The target is a HIT domain-containing protein.

Target sequence: MTRAEDCIFCNIIERHAPADIVYEDQHSIAFLDIYPLNPGHTLVVSKKHYATLDQMPPEEVGLLFATVAKVMKGVKEAVGADGINIGQSNGKAASQDVFHVHVHIIPRFSQESPGGDIFPNRKKLGKEEMEKLGRKVKSQVRTRS

Starting minibinder sequence: MTREEAERELKRYPSEEAIRKWYARLKSVYERKGPEMGPYNRNYFRDQVEYAKELLEYLEENR

Co-folded model of the target and the binder:
């Protein structure tokens, strides 16, 4: 079993480090982010240490995201958020910062300054390129479980 | 750290011994593995180590 002594989330799960825990069940734990983007920024963390989402069994991914939905409702109500971003990153290229699956629940407020488009540099691709990409992605999804 | 702040935080932990265990464990991991950690993970360990140290220093000074 991969040891997680150098993972702060594993230490929080095992109560070797403190956190402001707001929810816990058999599969997941939720606590406030110590470096929040907005008040109420919450992390929902899988209790088993998986580095990325694609390493988790599909049924455990389902349980994790059921908890995300539940905690999100609580967070939104508690801080009076007008909206919520849900974010989860897999890999260094996606700016993953802790290699233990965690889902951000980020409250948003109508009066905050818009941060601009969170997806800058969006562009169109040609129809032929899109068709080729679509077939390639479809093929890879079908052959993986 | 003020007395009121320390007393509030001490209520979150079962004992001084528990805080010493967290400090020792987190400090050891941080010193051995810190350079290999990503920034968020490393900062979290650092801040928790500093926090535990402040609580323990308060307890020593107010014994």
């Amino acid at each position: 079993m991969t040891r997680a002594e150098d993972c702060i989330f594993c230490n929080i799960i095992e109560r070797h480090a403190p956190a402001d825990i707001v929810y816990e069940d058999q599969h997941s734990i939720a606590f406030l982010d110590i470096y929040p983007l907005n008040p109420g920024h919450t992390l929902v963390v899988s209790k088993k240490h998986y580095a990325t989402l694609d390493q988790m069994p599909p049924e455990e991914v389902g349980l994790l995201f059921a908890t995300v939905a539940k905690v999100m409702k609580g967070v939104k109500e508690a801080v009076g958020a007008d909206g919520i971003n849900i974010g989860q990153s897999n890999g260094k290229a996606a700016s993953q910062d802790v290699f233990h699956v965690h889902v951000h629940i980020i409250p948003r407020f109508s009066q905050e300054s818009p941060g601009g488009d969170i997806f800058p540099n969006r562009k169109k691709l040609g129809k032929e390129e899109m068709e080729k990409l679509g077939r390639k992605v479809k093929s890879q999804v079908r052959t993986r479980s | 750290m003020t007395r009121e702040e320390a007393e509030r935080e001490l209520k979150r932990y079962p004992s001084e011994e528990a805080i010493r265990k967290w400090y020792a464990r987190l400090k050891s991991v941080y010193e051995r593995k810190g350079p290999e950690m990503g920034p968020y993970n490393r900062n979290y360990f650092r801040d928790q180590v500093e926090y535990a140290k402040e609580l323990l220093e308060y307890l020593e000074e107010n014994r």

Every structure and outcome here is a computed prediction, with no experiment to confirm it.

Step 1 makes N41T, F45W and L56V in the binder's third helix. N41 hydrogen-bonds to the backbone of target D6 and I8, F45 rests against target D6, C7 and I8, and L56 has no consistent contact. Predicted binding is greatly weakened relative to the starting design. The variant cannot be placed reliably on the target, so there are no new contacts to read. The larger tryptophan may fit poorly, but its effect is not isolated. The starting design stays.

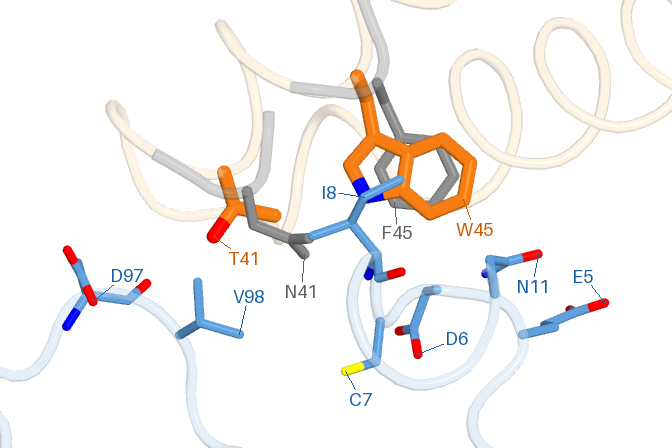
F45W and N41T overlaid on the earlier pose near target D6, C7, I8 and D97, with old side chains gray, new ones orange and target residues blue. Dashes in these pictures mark polar contacts in a single prediction; the text follows the consensus of the predictions, so the two can differ.

Step 2 changes the binder by K21R, M37E and Y58F. Only M37, in a loop, has a regular partner, target D6. The predicted outcome for binding is a steep decline. No dependable bound structure emerges. A glutamate beside the acidic target D6 could be repelled, though the other edits may contribute. None is kept.

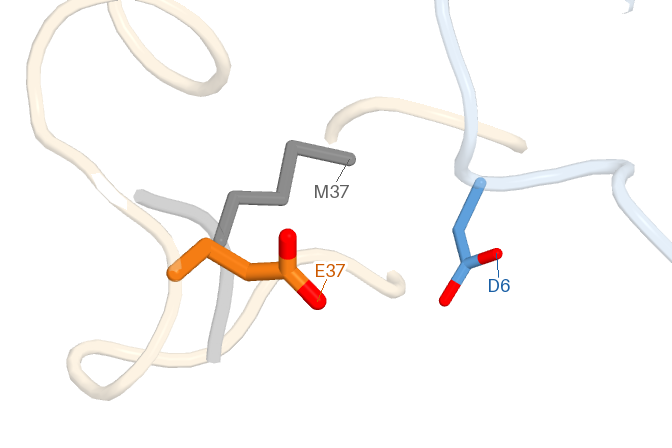
M37E overlaid on the earlier pose beside target D6.

Step 3 pairs N41T with Y51L. Binder N41 bonds to the backbone of target D6 and I8, while Y51 makes no lasting contact. The variant is predicted to be strongly affinity-enhancing. T41 sits against target I8 and hydrogen-bonds to target D97 through both backbone and side chain, and L51 stays off the target. Binder R12, W22 and R25 gain contact with target P18, N11 and E5 respectively, while K33, M37 and F45 ease away from target D6. Threonine's methyl and hydroxyl plausibly suit a spot between a hydrophobic residue and an acid, though Y51L may share the credit. This becomes the best design so far.

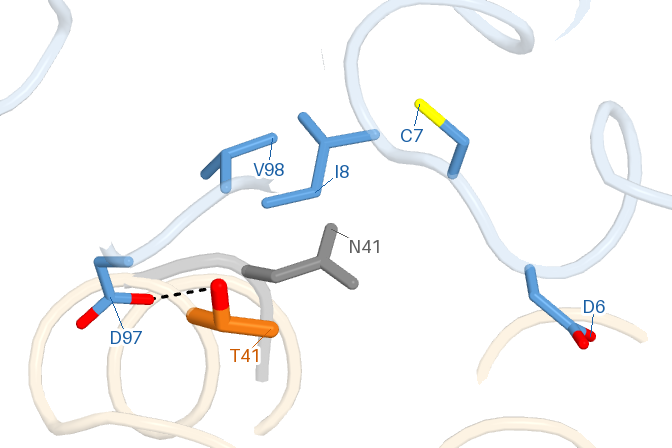
N41T with target D6, C7, I8, D97 and V98.

Step 4 tries R25I, K33Y and Y40N. Binder R25 lies against target E5 and H16 and hydrogen-bonds to target N11, and K33 grazes target M1 and D6. Y40 nestles among target D33, Y35, D97 and V98, bonding to D33 and, through its backbone, D97. For these edits, predicted binding is much lower than for the best design so far. The binder's placement becomes uncertain. Shortening both R25 and Y40 probably removes too much packing and polar contact, and the edits are dropped.

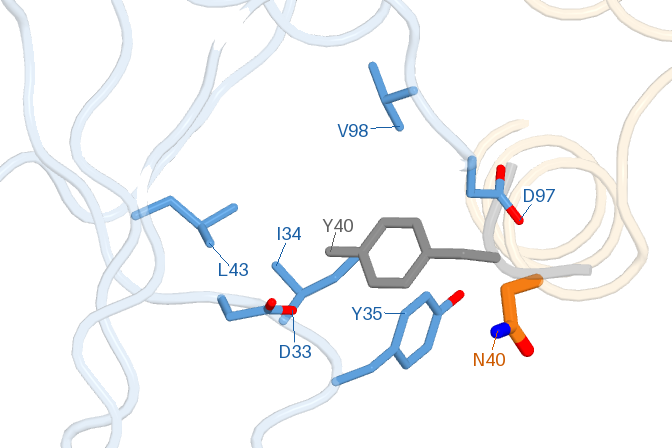
Y40N overlaid on the earlier pose among target D33, Y35, D97 and V98.

Step 5 combines T41N and F45W. Binder T41 links target I8 and D97, and F45 also leans on that isoleucine. Modelled binding is sharply weakened relative to the best design so far. N41 keeps the backbone bond to target D97 and touches target V98, but lacks threonine's side-chain bond and I8 contact. W45 spreads over target D6, C7 and I8, while binder R32 loses its salt bridges to target E5 and D6. The wider ring may shift the binder, or the loss of threonine may be enough. Neither edit stays.

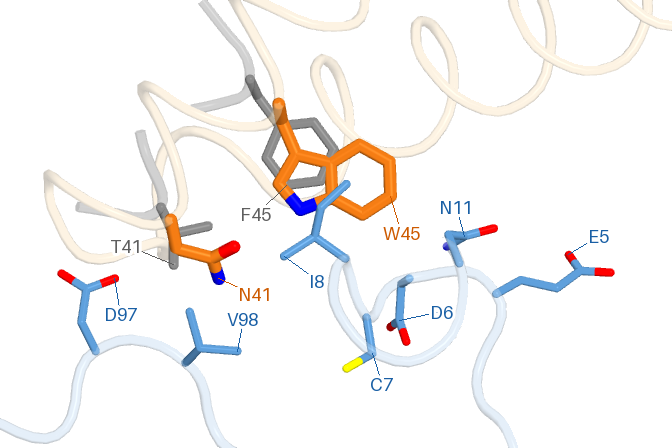
T41N and F45W with target D6, C7, I8, D97 and V98.

Step 6 introduces Y13L and Q48I. Binder Y13 rests on target P18 from a loop, and Q48 only brushes target I34. The computed outcome is a large decline in binding. Both new residues touch target P18, as does binder W22, but R12, W22 and R25 lose their respective contacts with target P18, N11 and E5. Extra hydrophobic packing around the proline seems not to repay that rearrangement. The pair is set aside.

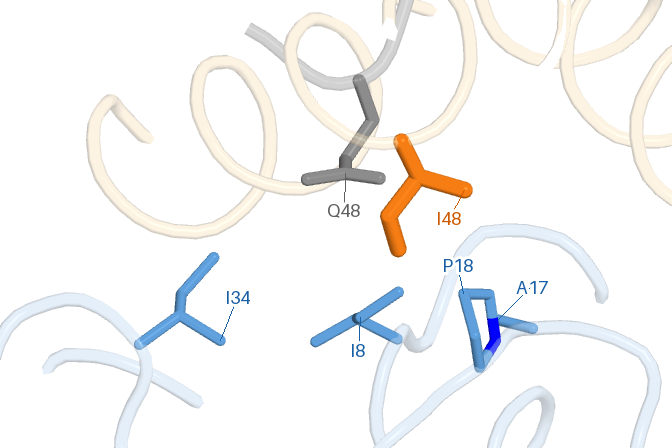
Q48I with target I8, A17, P18 and I34.

Step 7 puts R32P and K33E into the binder's second helix. R32 forms salt bridges with target E5 and D6, and K33 skims target M1 and D6. This variant is expected to be strongly affinity-lowering. It has no reliable binding position and is dropped. Proline may disrupt the helix, and together the edits replace positive charge with negative beside an acidic patch.

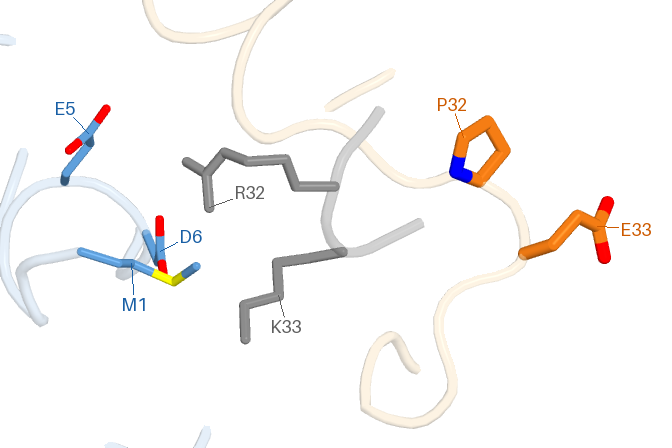
R32P and K33E overlaid on the earlier pose near target M1, E5 and D6.

Step 8 makes R25L, V29N and Y40Q. Binder R25 meets target E5, N11 and H16, V29 covers target E5 and D6, and Y40 fills the site between target D33 and V98. For this set, modelled binding is far lower. The complex is too uncertain to show contacts. As in step 4, R25 and Y40 are replaced together, a likely cause that leaves their separate shares unknown. Nothing carries forward.

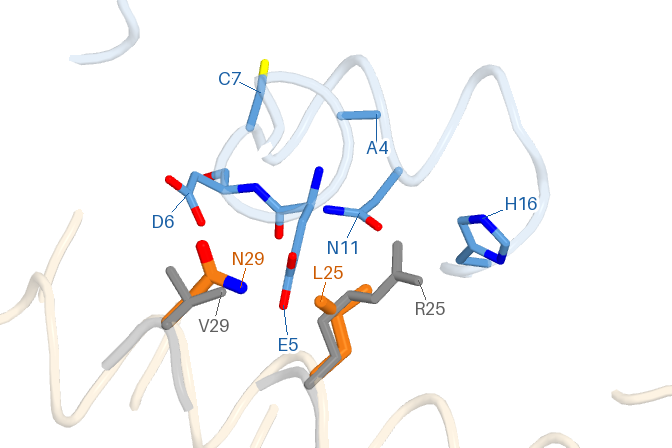
R25L and V29N overlaid on the earlier pose near target E5, D6, N11 and H16.

Step 9 tests M37E, T41V and V49A. Binder T41 engages target I8 and D97, while M37 and V49 have no regular partners in this design. Predicted binding is weakened relative to the best design so far. V41 still meets target I8 but makes no hydrogen bond to D97, and binder Y40 loses its backbone bond to that aspartate too. E37 and A49 stay off the target. Valine has threonine's shape without its hydroxyl, which suggests the hydroxyl matters, although the edit is not isolated. The set is dropped.

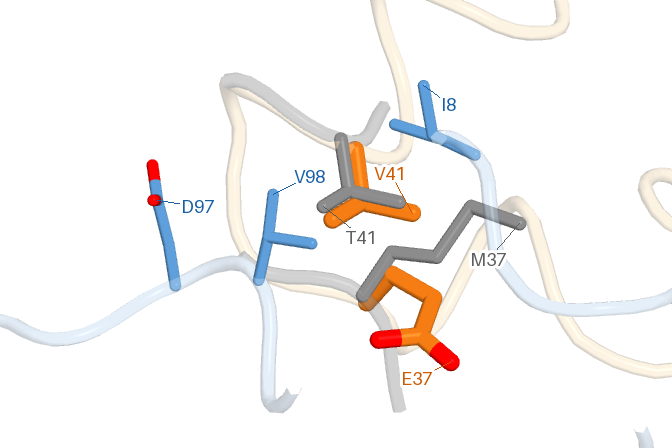
T41V and M37E with target I8, D97 and V98.

Step 10 alters the binder by R12V and Y13V. Both original residues lie against target P18, and R12 forms a salt bridge with target D20. The expected result is a large decline in binding. No trustworthy pose is found. Short, uncharged valines probably cannot replace the salt bridge or the cover over the proline, and neither is kept.

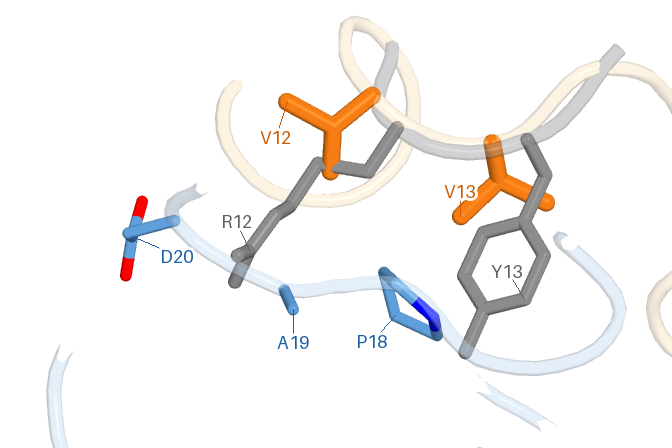
R12V and Y13V overlaid on the earlier pose near target P18, A19 and D20.

Step 11 pairs V29M with P39S. Binder V29 contacts target E5 and D6, and P39 just reaches target D97. The pair is computed to be strongly affinity-lowering. M29 touches only target D6, and S39 has no stable partner. The salt bridge to target E5 passes from binder R32 to R25, and Y40 loses its backbone bond to target D97. A longer side chain at 29 may displace the second helix, or losing proline may loosen the start of the third. Both edits are discarded.

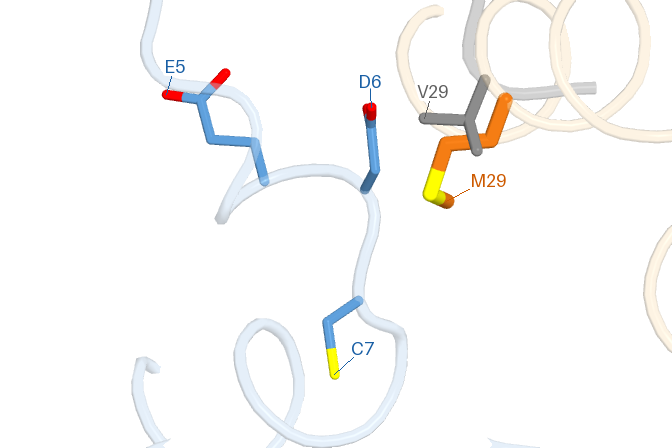
V29M with target E5, D6 and C7.

Step 12 tries K33L and Y44T. Binder K33 lightly touches target M1 and D6, whereas Y44 lies across target I8 and I34 and bonds through its backbone to target Y35. For this pair, predicted binding is much lower. The bound arrangement is unresolved. Threonine is likely too small to span the isoleucines as a ring does, though K33L may also count. Neither stays.

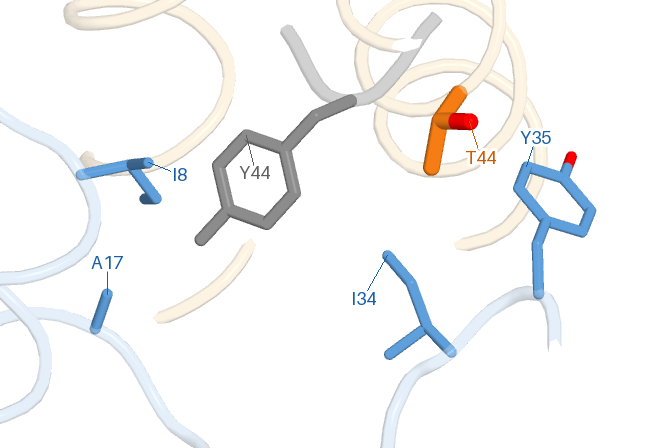
Y44T with target I8, A17, I34 and Y35.

Step 13 makes Y13V, R32I and D47Y. Binder Y13 touches target P18, R32 pairs with target E5 and D6, and D47 hydrogen-bonds to target Y35. Computed binding is greatly weakened relative to the best design so far. The variant cannot be positioned with confidence and is dropped. Separate parts of the interface change at once, so the loss may be cumulative.

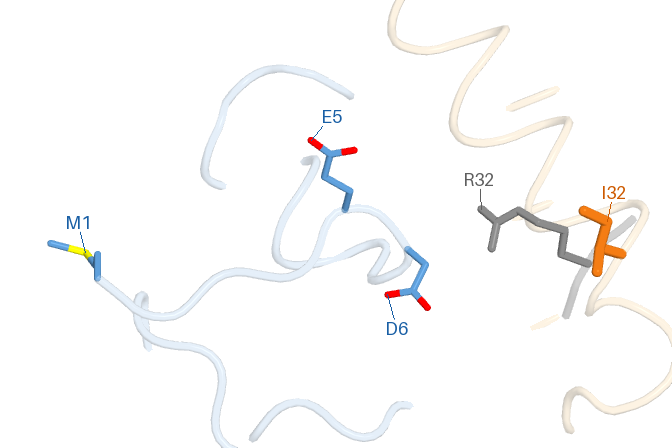
R32I with target M1, E5 and D6.

Step 14 brings in R12K, P39E and Y40F. Binder R12 engages target P18 and D20, P39 grazes target D97, and Y40 hydrogen-bonds to target D33 amid its ring contacts. The predicted outcome for binding is a severe decline. Although the lysine and phenylalanine edits are conservative, no credible pose remains. Phenylalanine lacks the hydroxyl for target D33, glutamate may repel target D97, and lysine may pair less well with target D20. None is retained.

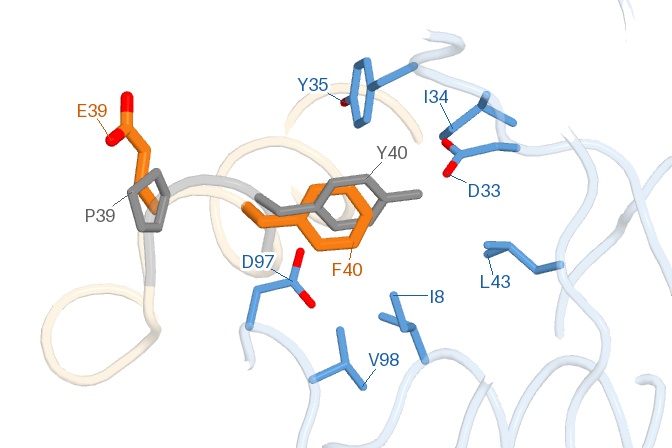
Y40F and P39E with target D33, Y35, D97 and V98.

Step 15 combines T41N and N43D. Binder T41 holds target I8 and D97, and N43 rests against target Y35 with a backbone hydrogen bond. The variant is modelled as strongly affinity-lowering. D43 preserves those Y35 contacts, but N41 turns from target D97 back to the backbone of target D6 and I8, and binder R32 loses its bridge to D6. This points to position 41, though the added charge at 43 could contribute. The pair is dropped.

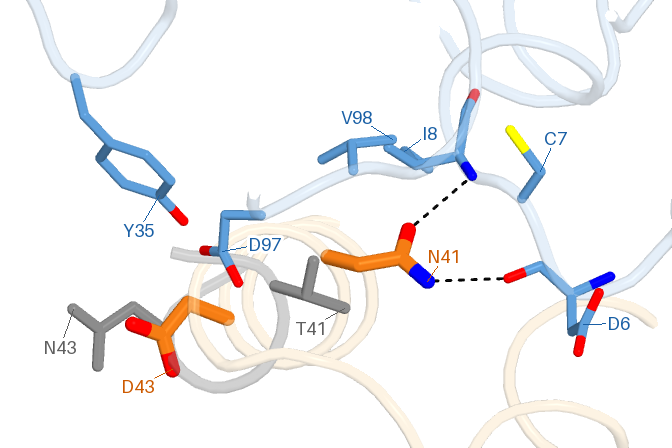
T41N and N43D with target D6, I8, Y35 and D97.

Step 16 tests R12L, W22M and P39N. Binder R12 meets target P18 and D20, W22 covers target N11, H16 and A17, and P39 brushes target D97. For these edits, expected binding is far lower. L12 touches target D20 without a salt bridge, M22 keeps target H16 and A17 but misses N11, and N39 makes no lasting contact. Losing both the charge pair and the broad ring is a plausible cause. The best design so far stands.

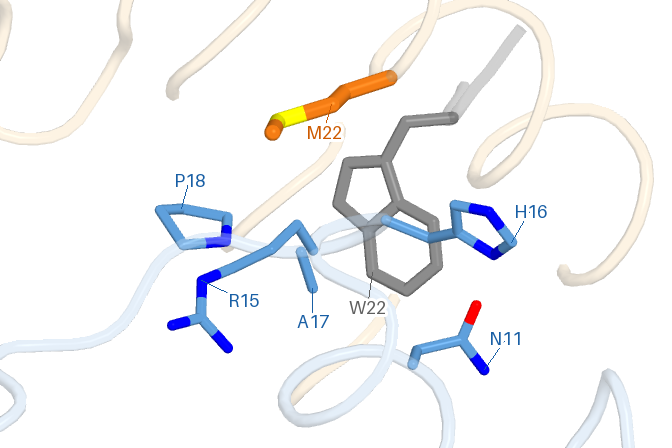
W22M with target N11, H16, A17 and P18.

Step 17 makes L10I in the binder's first helix and V49A and E60D in its third. None of the old residues consistently touches the target. Predicted binding is improved relative to the best design so far. The new residues also stay clear, and binder Y40 gains contact with target I8. The contacts do little to explain the gain, which may reflect a small adjustment in how the helices sit. All three edits carry forward.

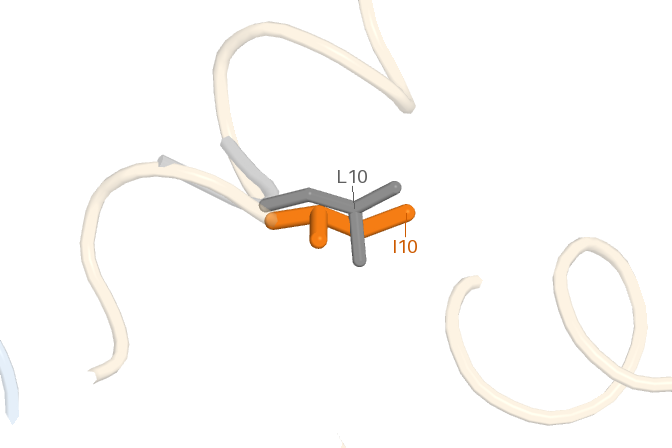
L10I, with no target residue near enough to draw.

Step 18 changes this updated binder by Y40H and F45L. Y40 contacts target I8, D33, Y35, D97 and V98, and F45 leans on target I8. The computed outcome for binding is a steep decline. H40 keeps only its packing against target Y35 and the backbone bond to target D97, L45 hardly reaches target I8, and binder N43 lets go of Y35. The smaller side chains probably underfill this surface, and neither is kept.

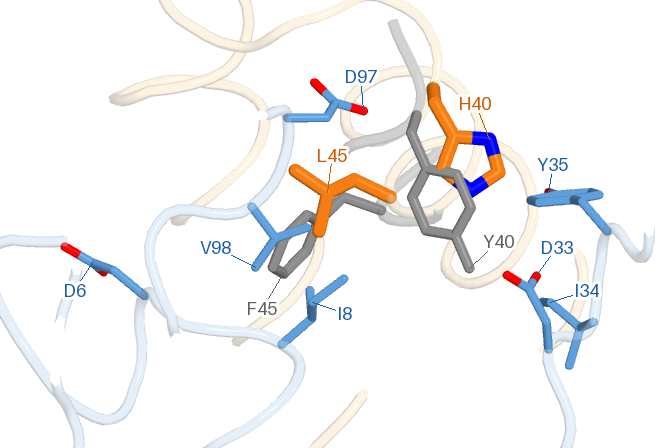
Y40H and F45L with target I8, D33, Y35, D97 and V98.

Step 19 pairs R25I with T41N. Binder R25 lies along target E5 and H16 and bonds to target N11, while T41 joins target I8 and D97. The variant is predicted to be strongly affinity-lowering. I25 only skims the arginine's partners, and N41 bonds to the backbone of target D97 without packing against I8. Both losses probably matter, and the edits are dropped.

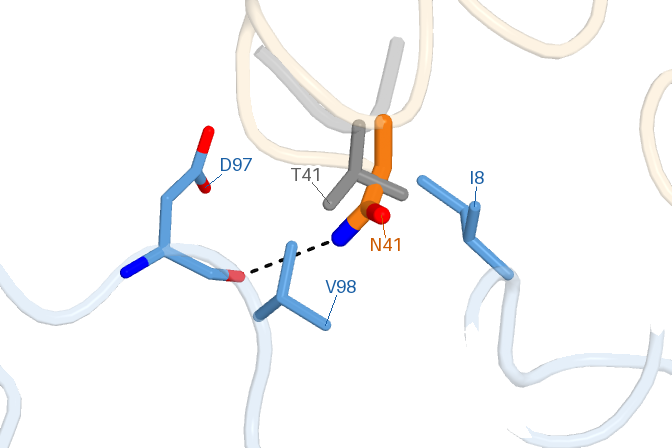
T41N with target I8, D97 and V98.

The best design overall comes from step 17 and carries L10I, N41T, V49A, Y51L and E60D. Its interface is modelled with confidence, and it is predicted to bind far better than the starting design.

Final sequence: MTREEAEREIKRYPSEEAIRKWYARLKSVYERKGPEMGPYTRNYFRDQAELAKELLEYLDENR

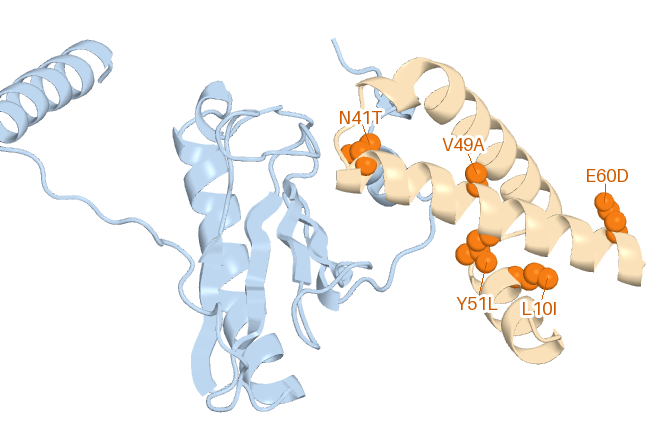
The whole final complex, with the target pale blue, the binder pale orange and side chains that differ from the start as orange spheres.

The predictions favor a binder whose third helix covers target I8, I34 and Y35 and offers hydrogen bonds to the neighboring aspartates. That means tyrosine at binder position 40, reaching target D33, and aromatic rings at 44 and 45, with phenylalanine preferred at 45. At 41 they favor threonine, which both touches target I8 and bonds to D97, although step 1 shows that it is no guarantee. Binder N43 and D47 add hydrogen bonds to target Y35.

Elsewhere on the binder, the predictions favor arginines at 12 for target D20, at 25 for target N11 and at 32 for target E5 and D6. They also favor rings at 13 for target P18 and at 22 for target H16 and A17, and a compact valine at 29. They disfavor shortening these arginines, shrinking the rings, putting proline in the second helix and adding acids near target D6 or D97. Some positions away from the interface leave room for gains. Because every edit is made alongside others, each preference for a single residue remains an inference.